The starting design is a 69-residue minibinder that lays two helices against ribonuclease VapC from Nitrospiraceae.

Target sequence: MTAYVLDASVVVKWFVPEDYSESALRLKDVDVRLHAPAFLALEIGNVLAKKRRRGELSLAEAEGIWRAFRRAPIRRHADDALVLAAFDLTHQTGTSLYDNLYLALGVNLNIPFVTADRKFYQALHTSPHRDRLRWIEDL

Starting binder sequence: GRLARLRRRYADFEEAYEAELEALRRARRETGSAELTEDLSILIRVFSRGDKKHKAKLQRQIDEEAARQ

On the binder's first helix, Phe13 and Tyr17 cover target Pro17, while Glu20 rests on target Leu25 and pairs with target Lys28. On the second, binder Leu43, Val46 and Phe47 meet a nonpolar patch that includes target Phe15, Leu57 and Ile65. Salt bridges surround it, joining binder Asp39 to target Arg67 and Arg71, binder Arg45 and Arg49 to target Glu61, and binder Lys57 to target Asp19.

All structures and outcomes here are computed from models of the interface rather than measured. Each round alters the parent sequence, meaning the best design up to that point.

In round 1, the binder is altered by L43F and G50I, and its predicted grip is greatly loosened. Binder Leu43 fits against target Ile65 and Ala68, whereas Phe43 only grazes target Trp14. Binder Ile50 gains contact with target Pro17, but the salt bridges from binder Asp39 to target Arg67 and binder Arg45 to target Glu61 disappear. The combined bulk may displace the second helix.

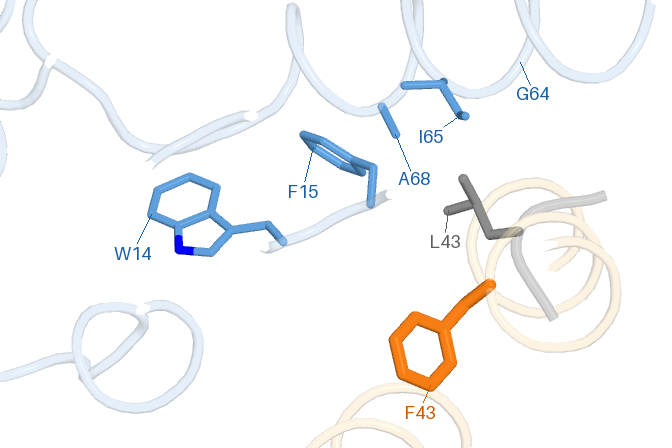
L43F near target Trp14, Ile65 and Ala68, with the old side chain gray, the new one orange and target residues blue. These views use one predicted model apiece and draw its polar contacts as dashes; the discussion ignores those that don't recur across predictions.

Carrying R49N and H54L in round 2, the modelled complex appears less stable than with the parent sequence. Binder Arg49 pairs with target Glu61 and hydrogen-bonds to the backbone of target Glu56; the shorter, neutral asparagine does neither. Binder Leu54 touches target Pro17 and Glu18, where histidine touches Glu18 and Asp19. The lost arginine contacts are a plausible cause, though the substitutions are not separated.

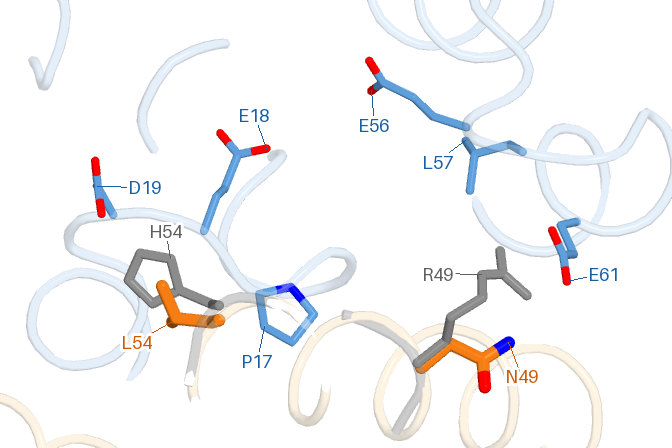
H54L and R49N with target Pro17, Glu18, Asp19, Glu56 and Glu61.

In round 3, the E20V and I42Q variant's predicted grip is looser than before. Binder Val20 still meets target Leu25 but has no charge to offer target Lys28. Binder Gln42 keeps isoleucine's contact with target Glu61 and adds target Ala60, which may be too little to offset a missing salt bridge.

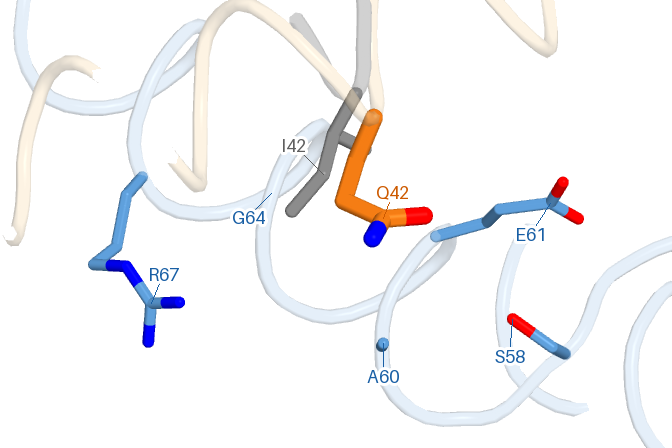
I42Q beside target Ala60, Glu61 and Gly64.

Computed for R45Y and V46R in round 4: far weaker binding. The model cannot place this variant reliably. In the parent sequence, binder Arg45 pairs with target Glu61, and binder Val46 tucks against target Leu57 and Glu61. Removing that charge pair and crowding a long, charged side chain into valine's space could both contribute.

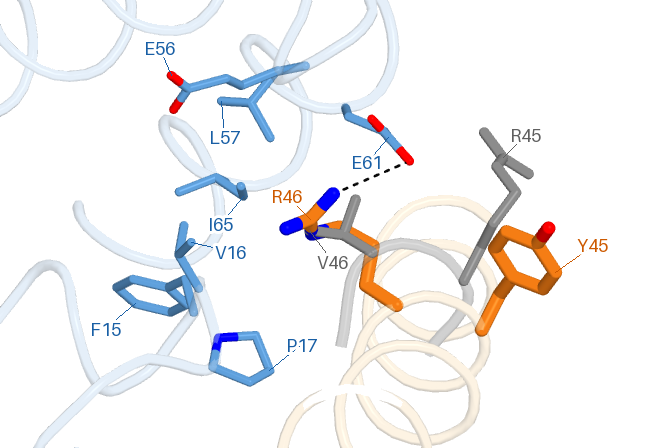
V46R and R45Y near target Leu57, Glu61 and Ile65.

With E20D and R49Q in round 5, binding is expected to fall sharply relative to the parent sequence, and no dependable arrangement of the complex emerges. Binder Asp20 keeps glutamate's charge but has less reach toward target Lys28, while binder Gln49 lacks the charge that pairs with target Glu61. Salt bridges on both helices may therefore suffer at once.

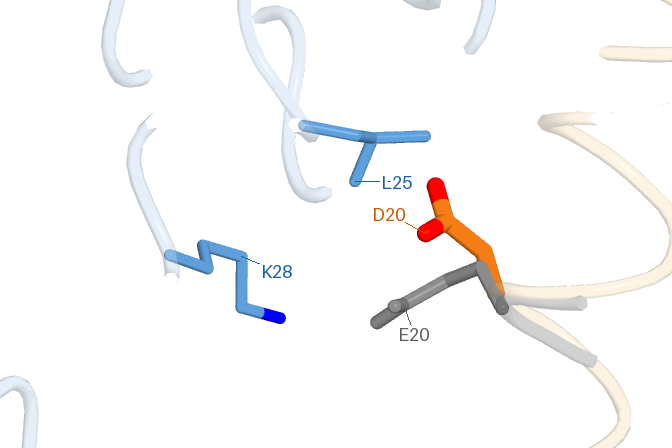
E20D near target Leu25 and Lys28, with the variant overlaid on the parent sequence's pose.

From what the model says, L36S in round 6 likely has little effect on binding. Binder Leu36 leans on target Arg71, while the small serine finds no lasting partner, and binder Phe13 picks up target Ser21. The leucine contact seems dispensable here, and the parent sequence stays as it is.

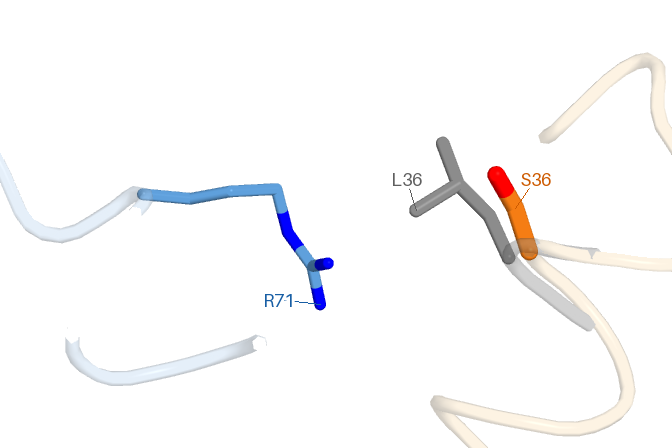
L36S beside target Arg71.

Round 7 alters the binder by V46N, greatly loosening its predicted grip. Binder Val46 sits against target Leu57 and Glu61, but the asparagine variant has no clear placement. Asparagine is similar in size, so the likely problem is polarity: an amide needs hydrogen-bond partners that a largely nonpolar spot would struggle to supply.

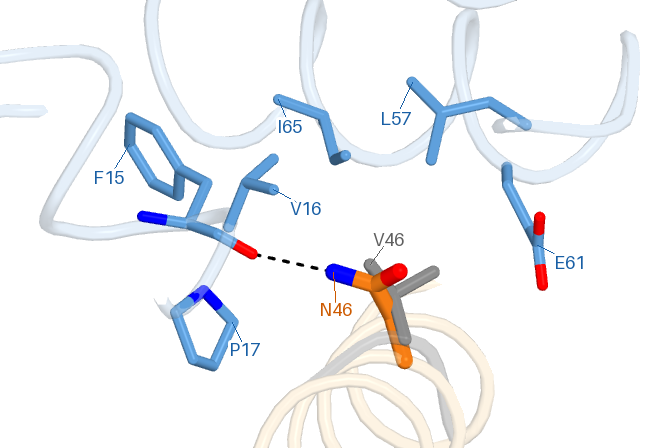
V46N among target Phe15, Leu57, Glu61 and Ile65.

Carrying R9Y and E20I in round 8, the modelled complex appears far less stable than with the parent sequence, and its geometry is uncertain. Binder Arg9 only brushes target Asp19, Tyr20, Glu22 and Glu137, but its charge suits that acidic neighborhood. Tyrosine removes this charge, and binder Ile20 cannot form glutamate's salt bridge with target Lys28. Either loss could matter.

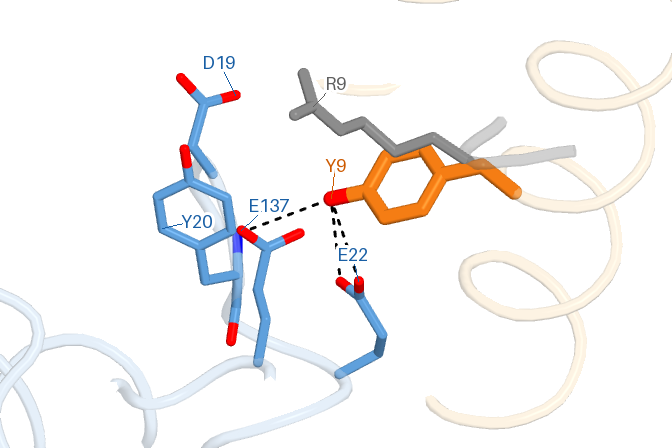
R9Y near target Asp19, Tyr20, Glu22 and Glu137.

In round 9, the G50I variant's computed grip is looser than before. Binder Gly50 hardly reaches target Pro17, whereas isoleucine presses against both target Val16 and Pro17. The added contacts do not explain the decline; perhaps glycine lets the helix approach this target loop more comfortably.

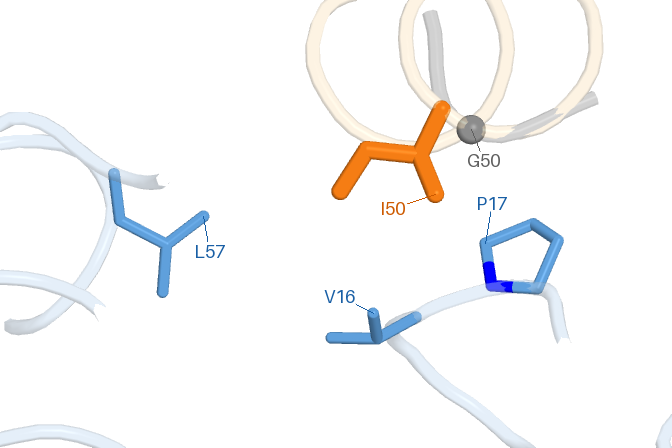
G50I with target Val16, Pro17 and Leu57.

Computed for T31S in round 10: essentially unaltered binding. Binder position 31 lies in a loop, where neither threonine nor serine keeps contact with the target. The starting design remains the parent sequence.

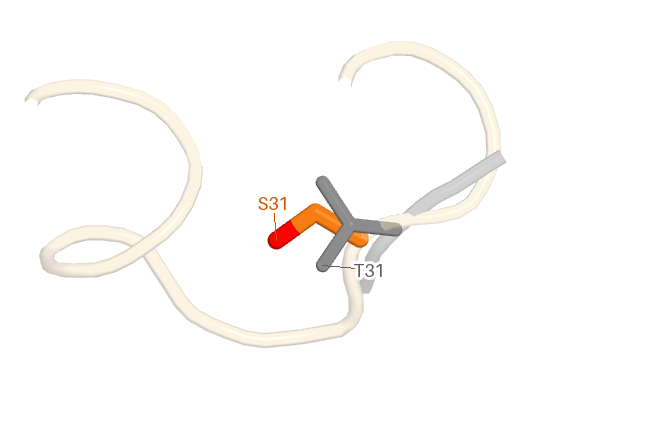
T31S, with no target residue near enough to be drawn.

With H54Y in round 11, binding is expected to increase relative to the parent sequence. Binder His54, on the second helix, touches target Glu18 and Asp19. Tyrosine keeps both, extends to target Pro17 and Glu22, and hydrogen-bonds to target Glu22 and the backbone of target Tyr20. Its longer, hydroxyl-tipped side chain seems well suited to lying along this loop and reaching its polar groups.

The first helix adjusts too: binder Arg9 settles against target Glu22, binder Phe13 gains target Ser21, and binder Ala16 moves from target Glu22 to Leu25. H54Y is carried forward.

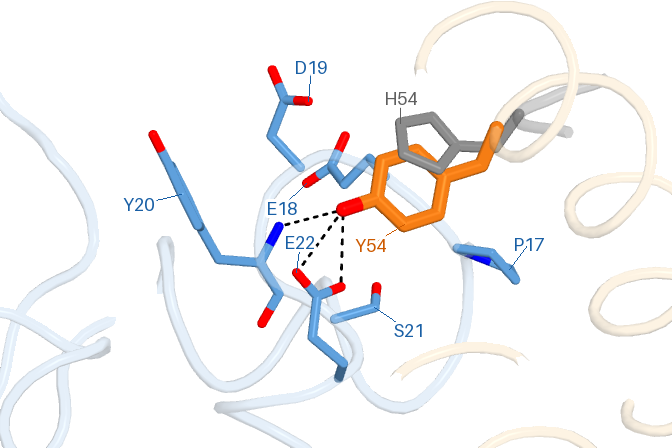
H54Y along the target stretch from Pro17 to Glu22.

According to the model, Y17G with L36R in round 12 likely enhances binding. Binder Tyr17 no longer has a lasting target contact in this parent sequence, and glycine only skims target Leu25. Binder Arg36 touches target Arg71 as leucine does, but brings like charges together. Binder Asp39 loses its bridge to that arginine, and binder Leu43 loses target Phe15.

Meanwhile, binder Phe13 gains target Leu25 and binder Phe47 gains target Trp14. Removing the tyrosine may let these rings settle more closely, but neither substitution can be credited alone. Both join H54Y in the parent sequence.

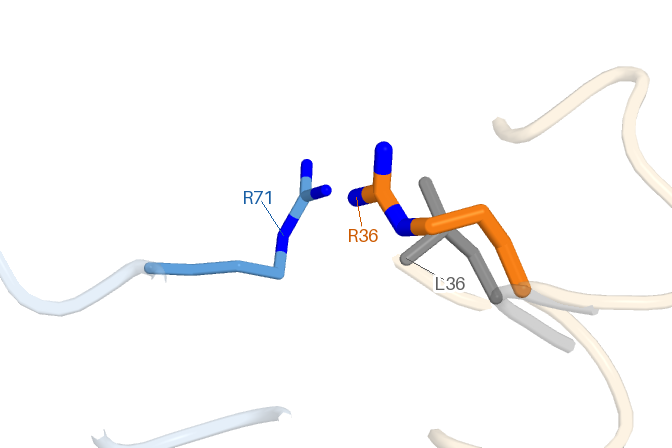
L36R next to target Arg71.

In round 13, the binder is altered by R36L and Y54Q, and its predicted grip is much loosened, leaving no trustworthy fit. Binder position 36, beside target Arg71, returns to a leucine that earlier designs accommodate. Suspicion therefore falls more on binder Gln54, which lacks the ring and reach that tyrosine uses along target Pro17 to Glu22, though this round does not isolate it.

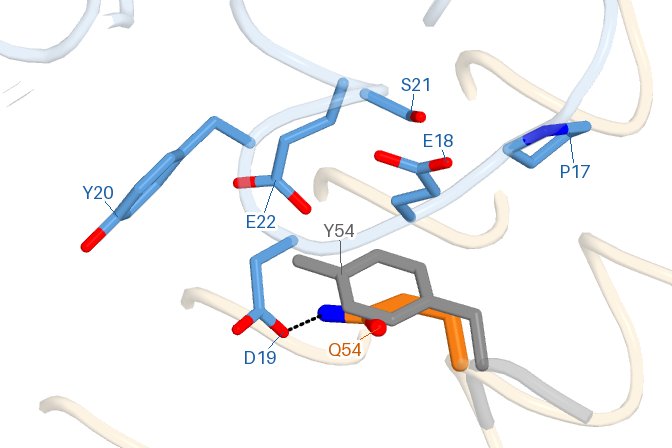
Y54Q with target Pro17, Asp19, Tyr20 and Glu22.

Carrying F13L and R36E in round 14, the modelled complex appears about as stable as with the parent sequence. Binder Phe13 spans target Pro17, Ser21, Glu22 and Leu25, of which leucine retains only Glu22. Binder Glu36 gives up contact with target Arg71, while binder Asp39 regains its bridge there. Relief of repulsion may balance the lost packing. Neither substitution is kept.

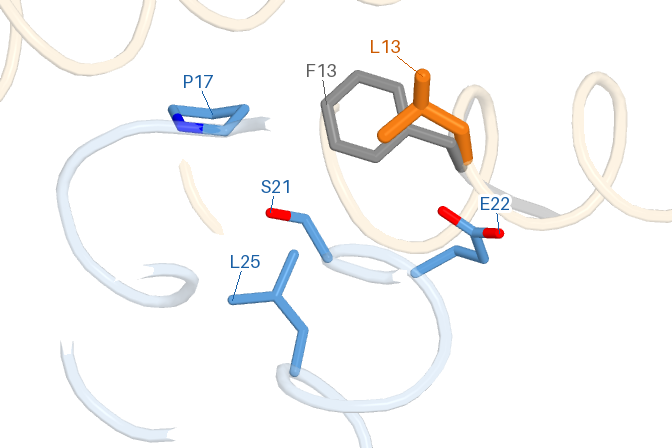
F13L among target Pro17, Ser21, Glu22 and Leu25.

In round 15, the R9E variant's predicted grip is far looser than before. In the parent sequence, binder Arg9 now forms salt bridges with target Asp19 and Glu22 and lies against target Tyr20. With glutamate, the model finds no convincing way to seat the binder, probably because attraction to this acidic patch becomes repulsion.

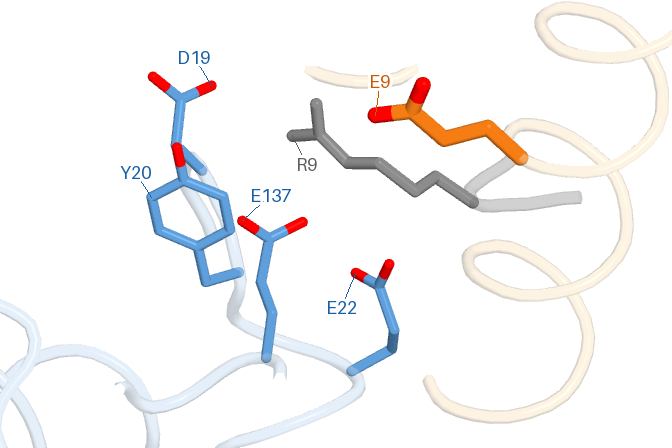
R9E near target Asp19, Tyr20, Glu22 and Glu137.

Computed for R36V and R49K in round 16: much weaker binding, with the binder's position unresolved. Binder Lys49 stays positive but may not reproduce arginine's simultaneous hold on target Glu61 and the Glu56 backbone. Binder Val36 has less reach toward target Arg71 and is less suited to a helix, so it may share the cost.

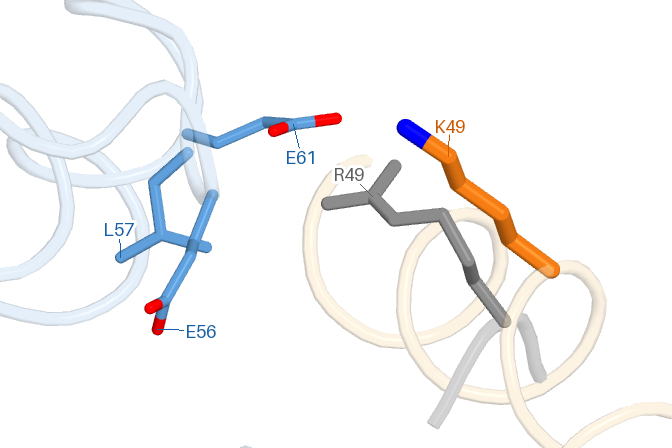
R49K near target Glu56, Leu57 and Glu61, with the variant overlaid on the parent sequence's pose.

The best design overall comes from round 12. It carries Y17G, L36R and H54Y and is predicted to bind far better than the starting design.

Final binder sequence: GRLARLRRRYADFEEAGEAELEALRRARRETGSAERTEDLSILIRVFSRGDKKYKAKLQRQIDEEAARQ

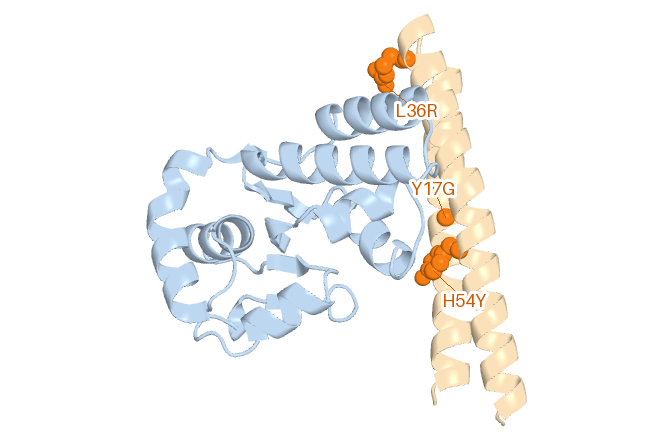
The whole final complex, with the target pale blue, the binder pale orange and the substitutions Y17G, L36R and H54Y as orange spheres.

Against this target, the predictions favor a nonpolar center ringed by complementary charges. Binder Phe13, Leu43, Val46 and Phe47 cover the surface around target Pro17, Leu25, Leu57 and Ile65. Tyrosine at binder position 54, the only substitution to give a gain alone, adds packing and hydrogen bonds along target Pro17 to Glu22. At the edges, the favored arrangement has binder Arg9 facing target Asp19 and Glu22, binder Glu20 facing target Lys28, and binder Arg45 and Arg49 facing target Glu61, although the evidence for positions 20, 45 and 49 comes from paired substitutions.

The predictions also favor keeping glycine at binder position 50, while allowing some latitude at 13, 17, 31 and 36. They argue against a negative charge at binder position 9, a polar side chain at 46 and, less certainly, extra bulk at 43 or shorter replacements for the charged residues at 20 and 49.